Interviewer: A phenylalanine at the end of a strand marks this site on our target, an outer membrane protein assembly factor BamE domain-containing protein from Planctomycetota.

The target sequence is: MSQIKNLLLLCCLLLFTGCGNPITKDNYSEIKTGMTIDEVESILGTGTEQASSDASFGGISIDMKSMVWQDEEKIISITFSHDKVQSKSQIGL

The starting minibinder, 86 residues long, is: SLRRASFAALDRKHAVLMDRVNDILKGTDSQKLKDEVYDNAKIVYNMEYRAVEETLKAPSPAILRMASLVIDNINDYFLDPVALAV

Computed backbone of the complex, before any changes:
């Protein structure tokens, strides 16, 4: 049983060996309004949630999440509305 | 003092947001809608407050600047549905 988990972990490591840094200007440019969080993370890797809220008024729903990806001085921040990209910002790319 | 400066900057941005919100709300007589918008502005502030707290766990000049940009983006986004509701 544990040998199967070790083999799967080793295969994942082999697939990612030599992978470059995903925090790049090209990858940032691929992110478009309307992309889901999963689609963004497939491009940038796992991000860190900075904050989220779930609110509504006047029949309008506000569901927001802010996420950050950082590699040294390179920072990408994305705000999601309803789990879809609403805006993006970068520093250092 | 970094903590104090960070939250002072947030509070200044929130004051600007509320001035803009109040200008938009002049277009309605519905106190129920105004109260709902004010409640949601508090929720947005709390979201931004938590984001500032996260940046203060491992602050750097770049992450602090990014936090300021994120707050501006959130506040600008909030104004769109306020205008639509009015």
């Amino acid at each position: 049983m544990s040998q199967i988990k070790n083999l799967l972990l080793l295969c994942c490591l082999l697939l990612f060996t030599g992978c470059g840094n995903p925090i790049t200007k090209d990858n940032y440019s691929e992110i478009k309004t309307g992309m889901t969080i999963d689609e963004v993370e497939s491009i940038l890797g796992t991000g860190t949630e900075q904050a989220s809220s779930d609110a509504s008024f006047g029949g309008i729903s506000i569901d927001m999440k802010s996420m950050v990806w950082q590699d040294e001085e390179k920072i990408i921040s994305i705000t999601f509305s309803h789990d879809k990209v609403q805006s993006k910002s970068q520093i250092g790319l | 003092s970094l903590r104090r400066a960070s939250f002072a900057a947030l509070d200044r941005k929130h004051a600007v947001l509320m001035d803009r919100v109040n200008d938009i709300l002049k277009g309605t007589d519905s106190q129920k809608l105004k109260d709902e918008v004010y409640d949601n502005a508090k929720i947005v502030y709390n979201m931004e407050y938590r984001a500032v707290e996260e940046t203060l766990k491992a602050p750097s000049p770049a992450i602090l600047r990014m936090a300021s940009l994120v707050i501006d983006n959130i506040n600008d986004y909030f104004l769109d549905p306020v205008a639509l509701a009015v």

How do the two meet?

Designer: Every structure and binding outcome here is a prediction from modeled complexes, not a measurement. The binder lays helices 2 and 3 across the target's strands. Its Val37, Phe78, Pro81 and Val82 gather around that phenylalanine, target Phe57, while its Met47 and Met66 rest farther along the sheet. Each trial mutates the best design so far, which we call the reference.

Interviewer: Which direction does affinity move with A51L?

Designer: Nowhere; predicted affinity stays put. On helix 2, binder Ala51 only grazes target Gln50 and Ala51, while leucine settles against Gln50. That closer contact seems to add little, and the starting design remains the reference.

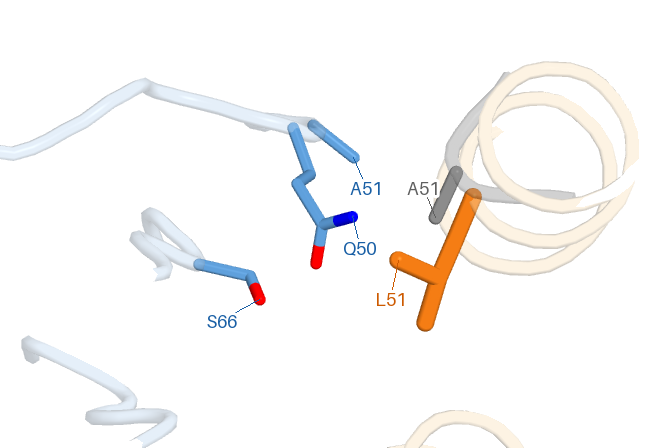
A51L beside target Gln50, Ala51 and Ser66, with the old side chain gray, the new one orange and target residues blue. Each close-up shows one of several predicted models, with close polar atoms joined by dashes; the text counts only contacts that most of the models share.

Interviewer: What does Y77I do to binding?

Designer: It greatly strengthens predicted binding. On helix 3, binder Tyr77 contacts target Met64 and Gln86 and hydrogen-bonds to Ser81. Isoleucine keeps the first two and trades Ser81 for Thr79, while binder Leu69 gains contact with target Ser89. A compact, branched side chain may seat the helix better, outweighing the lost hydrogen bond. Y77I carries forward.

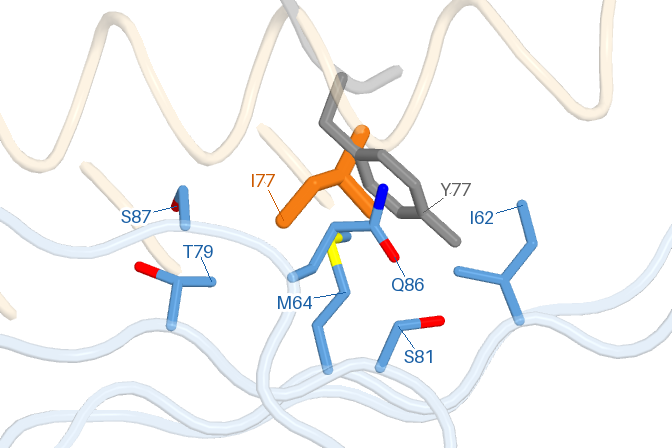
Y77I among target Met64, Thr79, Ser81 and Gln86.

Interviewer: Assess whether V16K, M66L and L84E together damage binding.

Designer: They do; predicted binding suffers badly. In the reference, binder Met66 lies across target Ile75, Ser77, Ser89, Gln90 and Ile91. Binder Leu84 skims target Ile60, and Val16, on helix 1, has no consistent partner. The variant cannot be placed reliably on the target, so contacts cannot identify the cause. None of these mutations is kept.

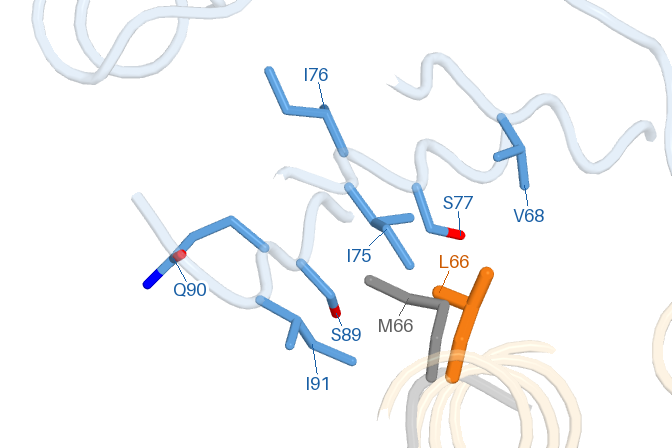
M66L with target Ile75, Ser77, Ser89, Gln90 and Ile91.

Interviewer: Which way does affinity go with F78V?

Designer: Steeply downward, in the prediction. Binder Phe78, on helix 3, rests against target Phe57 and Ile62, and with valine no dependable bound arrangement emerges. Valine is probably too short to fill the ring's place in this hydrophobic cluster. The reference keeps phenylalanine.

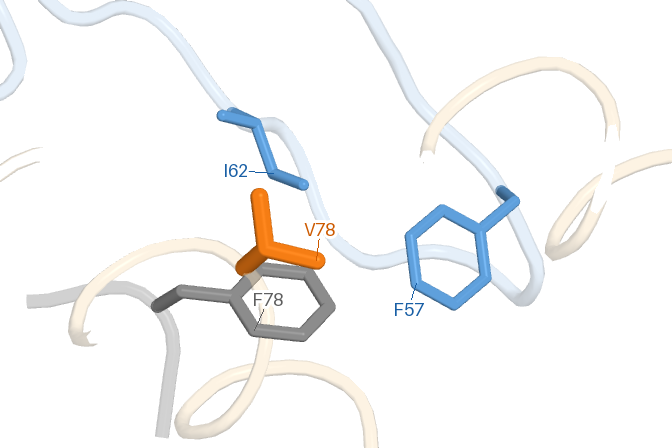
F78V beside target Phe57 and Ile62.

Interviewer: What do E36L, V44I and L69F do to binding?

Designer: They weaken it greatly in the model. Binder Glu36 touches target Phe57 and hydrogen-bonds to the Gly58 backbone, which a leucine side chain cannot do. Binder Val44 brushes target Met64, and binder Leu69 meets target Ser89 and Ile91. Enlarging those side chains might crowd the interface, but the variant's placement is uncertain and no single mutation can be blamed. All are dropped.

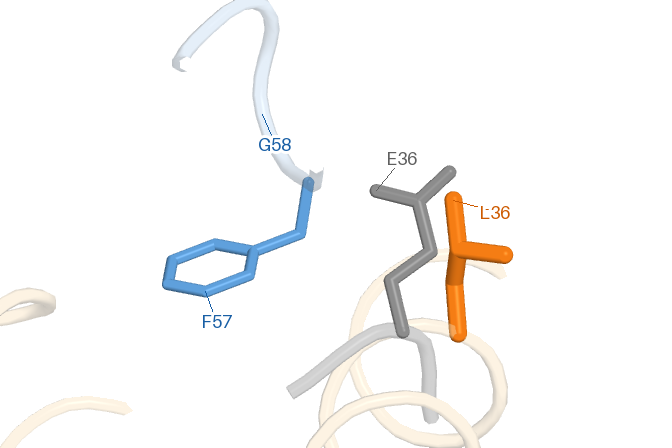
E36L, laid onto the earlier design's pose, near target Phe57 and Gly58.

Interviewer: Does N40A damage binding?

Designer: It doesn't; predicted binding improves greatly. Binder Asn40, on helix 2, contacts target Ala55, Ser56 and Phe57 and hydrogen-bonds to the Ser56 backbone. Alanine retains only Phe57, but binder Ile43, Glu54 and Leu84 now meet target Ala55, Gln50 and Ile60, respectively. A small residue that favors helices may let the surrounding surfaces fit more closely. N40A joins Y77I in the reference.

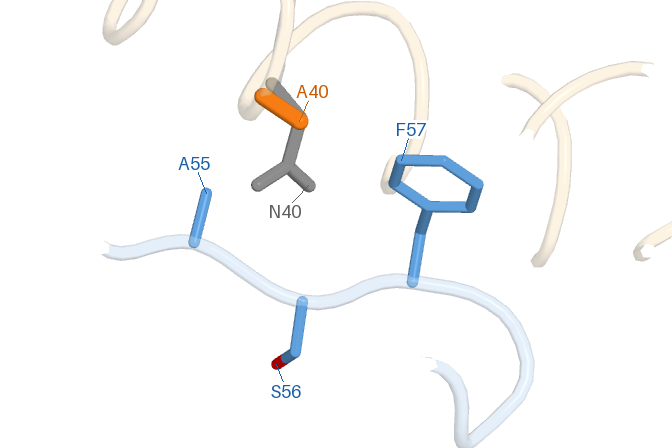
N40A alongside target Ala55, Ser56 and Phe57.

Interviewer: Where does affinity move with V37F, M47L and N73Q?

Designer: Far downward, as computed. Binder residue 37 switches from target Phe57 to Ile60, and binder Leu47 lacks methionine's contact with target Lys65. Binder Gln73 keeps the hydrogen bond to target Ser89 and adds bonds to Thr79 and Ser87. Among other shifts, binder Glu36 loses its bond to target Gly58, and binder Phe78 leaves target Phe57. The added polar contacts apparently cannot offset the disturbed packing, though the individual effects are unresolved. The reference stands.

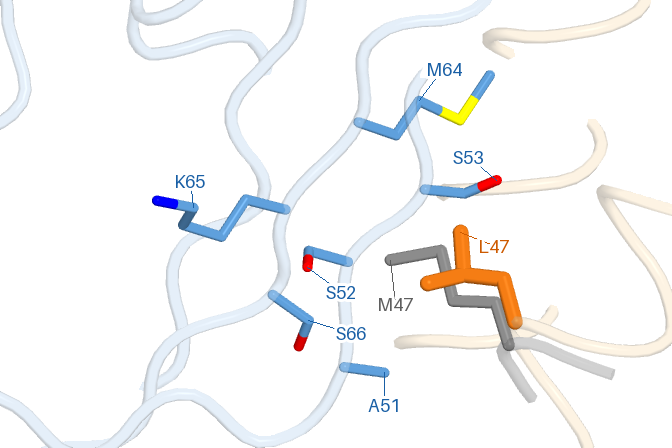
M47L among target Ala51, Ser52, Ser53, Met64 and Lys65.

Interviewer: What does V70T do to binding?

Designer: Nothing notable; predicted binding holds steady. Binder Val70, on helix 3, lightly brushes target Gln50, Ser66 and Ser77. Threonine has a similar shape and hydrogen-bonds to Ser77, perhaps just repaying the cost of taking its hydroxyl out of water. The reference is unchanged.

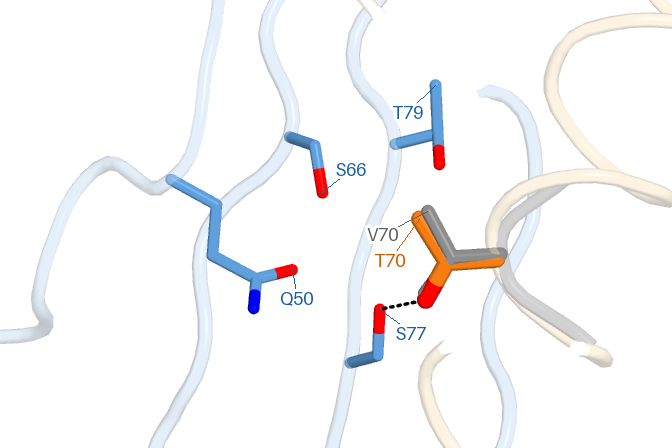
V70T near target Gln50, Ser66, Ser77 and Thr79.

Interviewer: Assess whether E36S damages binding.

Designer: It does; modeled binding suffers. Serine at this helix 2 position still touches target Phe57, but glutamate's hydrogen bond to the target Gly58 backbone disappears. Serine is probably too short to reach that loop, so the binder keeps Glu36.

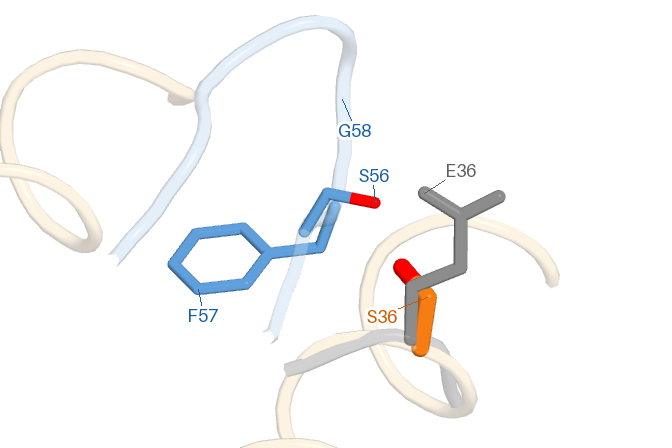
E36S beside target Ser56, Phe57 and Gly58.

Interviewer: Which direction does affinity take with F78L?

Designer: Downward, the model predicts. Both side chains contact target Phe57, so the contacts alone don't explain it. Taken with the valine result, it suggests that a broad aromatic ring suits this spot better than a smaller aliphatic group. Binder Phe78 stays.

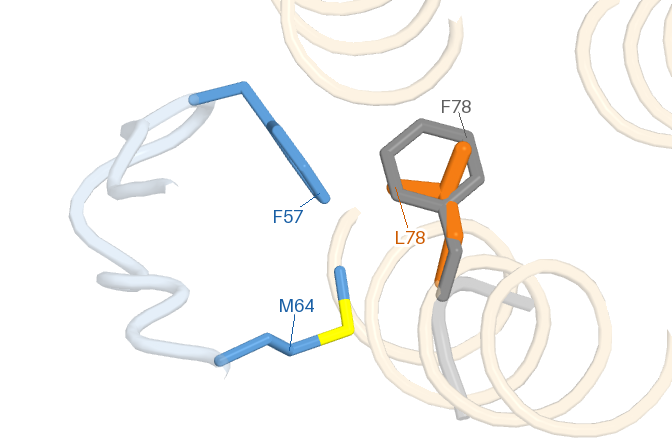
F78L with target Phe57 and Met64.

Interviewer: What does I77Y do to binding?

Designer: It sharply weakens predicted binding. The restored tyrosine regains its hydrogen bond to target Ser81 and gives up target Thr79. The preference for isoleucine therefore holds with binder Ala40 in place too, plausibly because the ring is too bulky here. The reference retains Ile77.

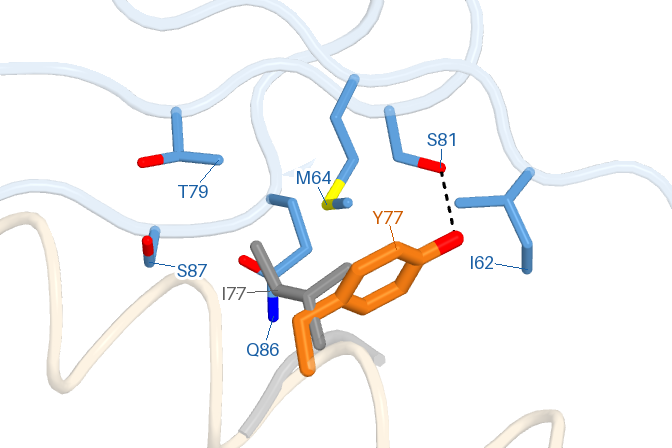
I77Y among target Met64, Thr79, Ser81 and Gln86.

Interviewer: Do M66L, P81A and L84Q damage binding?

Designer: They do; binding is expected to suffer. Along helix 3, Leu66 loses methionine's contact with target Gln90, Ala81 keeps proline's contacts with target Phe57 and Ile62, and Gln84 only skims target Ile60, where leucine sits firmly. Thinner packing may be responsible, although binder Phe78 gains target Ile62. The trial cannot separate the mutations, and none carries forward.

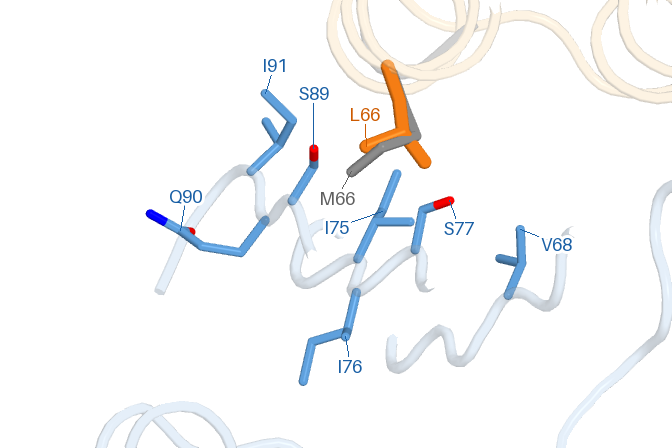
M66L against target Ile75, Ser77, Ser89, Gln90 and Ile91.

Interviewer: Which way does affinity move with T55L, R65Y and M66H?

Designer: Downward, by prediction. Binder Leu55 meets target Gln50 more fully than threonine does, but binder Tyr65 largely gives up arginine's contact with target Ile91. Binder His66 hydrogen-bonds to target Ser77 while losing Ser89 and Gln90. Binder Ile63 and Leu69 also leave target Ile75 and Ile91, respectively. A rigid, polar ring may fit poorly between those isoleucines, though its effect isn't isolated. The reference stands.

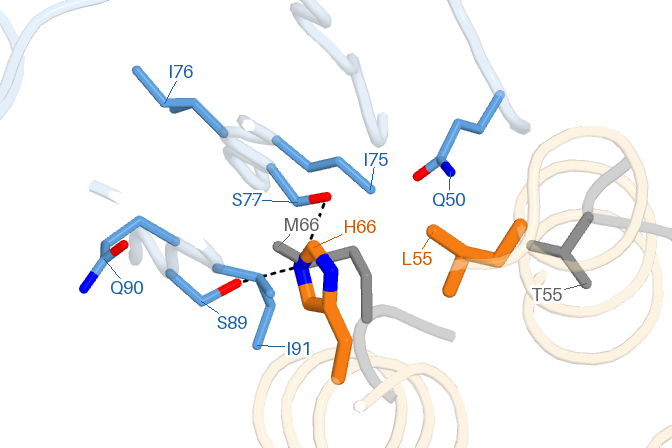
M66H and T55L with target Gln50, Ile75, Ser77 and Ile91.

Interviewer: What does M47W do to binding?

Designer: It weakens modeled binding severely. From helix 2, Met47 spans target Ala51, Ser52 and Ser53 on one strand and Met64 and Lys65 on another. Tryptophan contacts only the first strand, and the losses elsewhere include binder Arg50's hydrogen bond to the target Ser52 backbone. Since leucine also loses Lys65, a flexible, unbranched chain seems to bridge these strands best. Met47 stays.

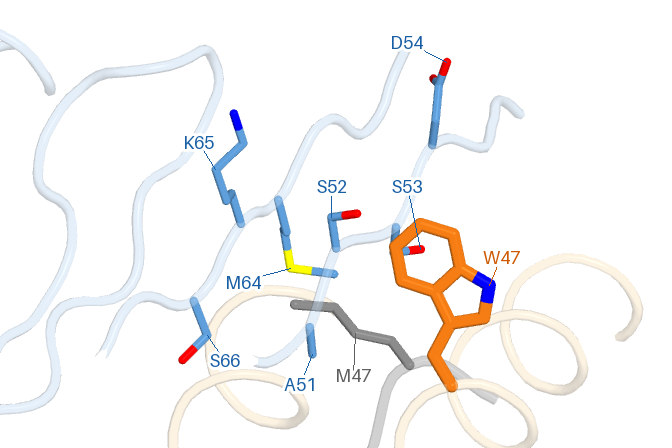
M47W among target Ala51, Ser52, Ser53, Met64 and Lys65.

Interviewer: Assess whether I43K, I63S and V70T damage binding.

Designer: They don't; predicted binding improves. On helix 2, Lys43 keeps isoleucine's contact with target Ala55, and its backbone hydrogen-bonds to target Ser53. On helix 3, Ser63 mostly gives up isoleucine's contact with target Ile75, while Thr70 bonds to target Ser77. Binder Thr55 also gains a bond to target Gln50. Polar groups may suit this serine-rich surface, but V70T alone changes little and neither other mutation is isolated. All three enter the reference.

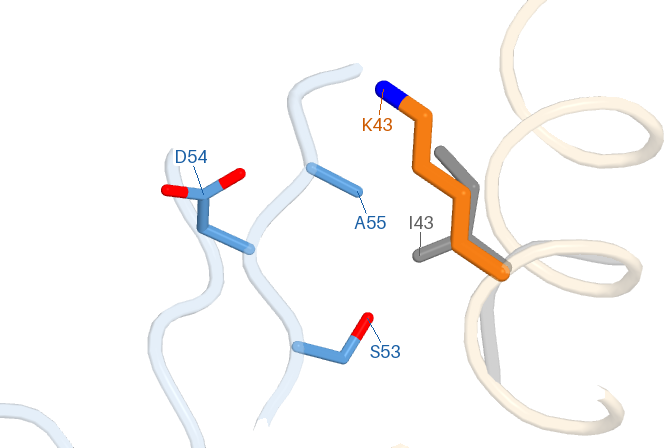
I43K alongside target Ser53, Asp54 and Ala55.

Interviewer: Where does affinity go with A62E?

Designer: Nowhere much, as computed. Binder Ala62, on helix 3, hardly reaches target Glu73, Ile75 and Ile91. Glutamate makes fuller contact with Glu73 and Ile91, but bringing like charges together may cancel the benefit. Alanine stays.

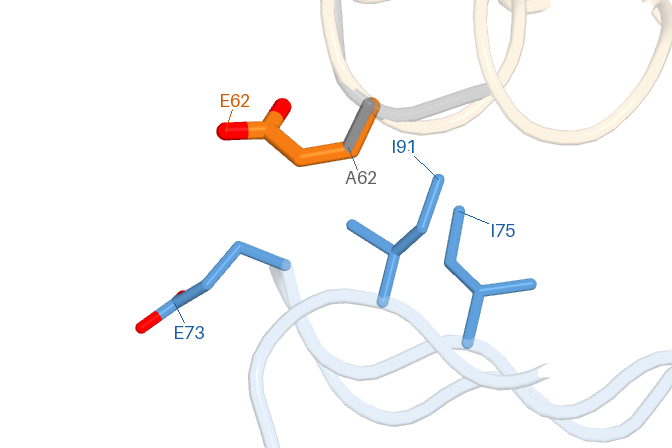
A62E near target Glu73, Ile75 and Ile91.

Interviewer: What does M66I do to binding?

Designer: Nothing notable; modeled binding holds. Isoleucine loses target Ile76 but keeps Ile75, Ser77, Ser89, Gln90 and Ile91, whereas the leucine and histidine variants both lack Gln90. It seems to supply enough nonpolar coverage for this patch. With no gain, the reference keeps Met66.

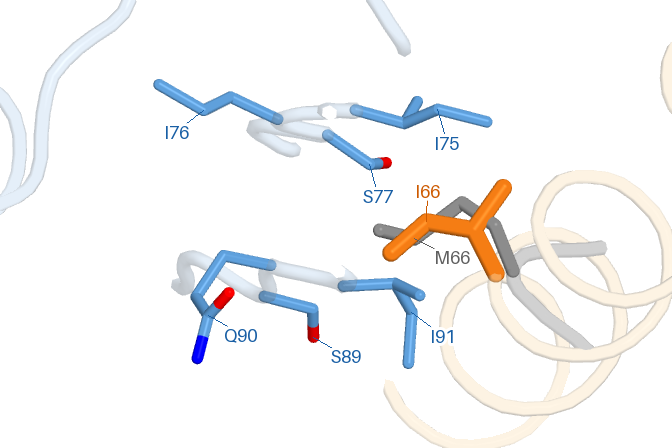
M66I against target Ile75, Ile76, Ser77, Ser89, Gln90 and Ile91.

Interviewer: Does I77T damage binding?

Designer: It doesn't; predicted binding is stable. Threonine meets target Met64, Thr79 and Gln86, just as isoleucine does. Both are compact and beta-branched, unlike tyrosine, so shape appears to matter more here than polarity. The reference keeps Ile77.

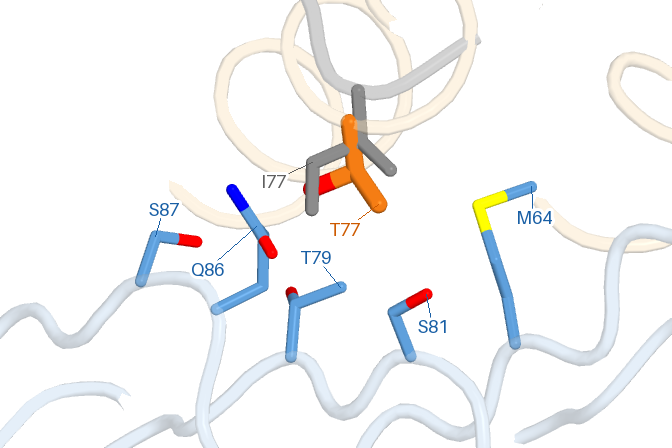
I77T among target Met64, Thr79 and Gln86.

Interviewer: Which direction does affinity move with V82M?

Designer: It stays about level in the prediction. Either side chain on helix 3 touches target Phe57. Binder Pro81 shifts from target Phe57 to Ile60, binder Ala40 also leaves Phe57, and binder Lys43 loses its backbone bond to target Ser53. The contacts don't explain why this costs so little. V82M is not kept.

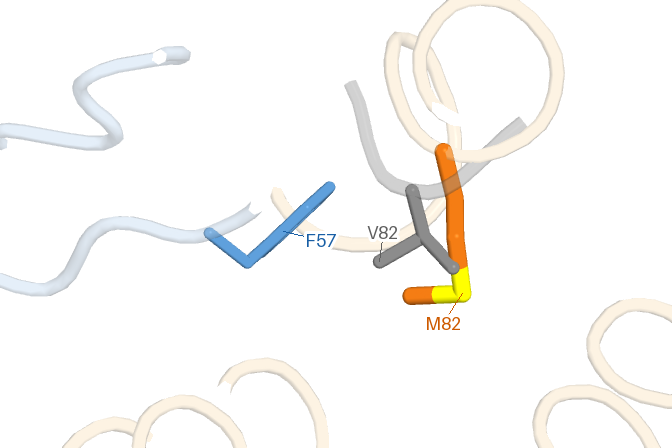
V82M beside target Phe57.

Interviewer: Which design comes out best overall?

Designer: The one carrying N40A, I43K, I63S, V70T and Y77I. It is predicted to bind far better than the start, and its interface is modeled with confidence.

Its sequence is: SLRRASFAALDRKHAVLMDRVNDILKGTDSQKLKDEVYDAAKKVYNMEYRAVEETLKAPSPASLRMASLTIDNINDIFLDPVALAV

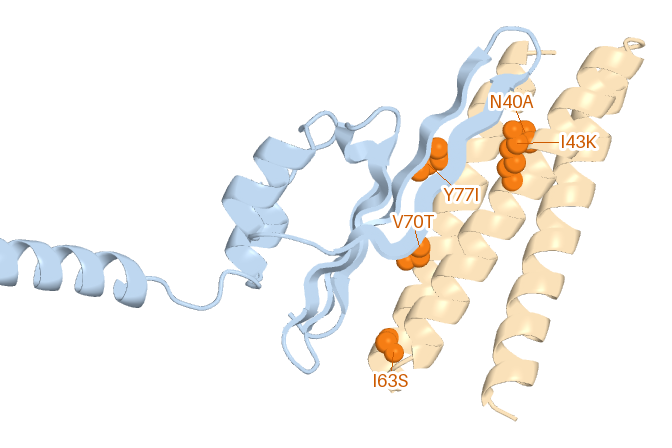
The whole final complex, with the target pale blue, the binder pale orange and side chains that differ from the start as orange spheres.

Interviewer: What does this target want from a binder?

Designer: The predictions favor a hydrophobic cluster around target Phe57, with an aromatic ring at binder position 78, a small alanine at 40, and a glutamate at 36 that reaches the target Gly58 backbone. Across the sheet, they favor flexible methionine at binder position 47, methionine or isoleucine at 66, and compact isoleucine or threonine at 77. Binder Lys43, Ser63 and Thr70 are favored as a set.

On the binder, they argue against tryptophan at 47, tyrosine at 77, asparagine at 40, serine at 36 and smaller aliphatic residues at 78, while the larger side chains tried at 51, 62 and 82 offer little. A hydrogen bond appears worth keeping only when its side chain also fits, since both of the largest predicted gains give one up for a smaller residue.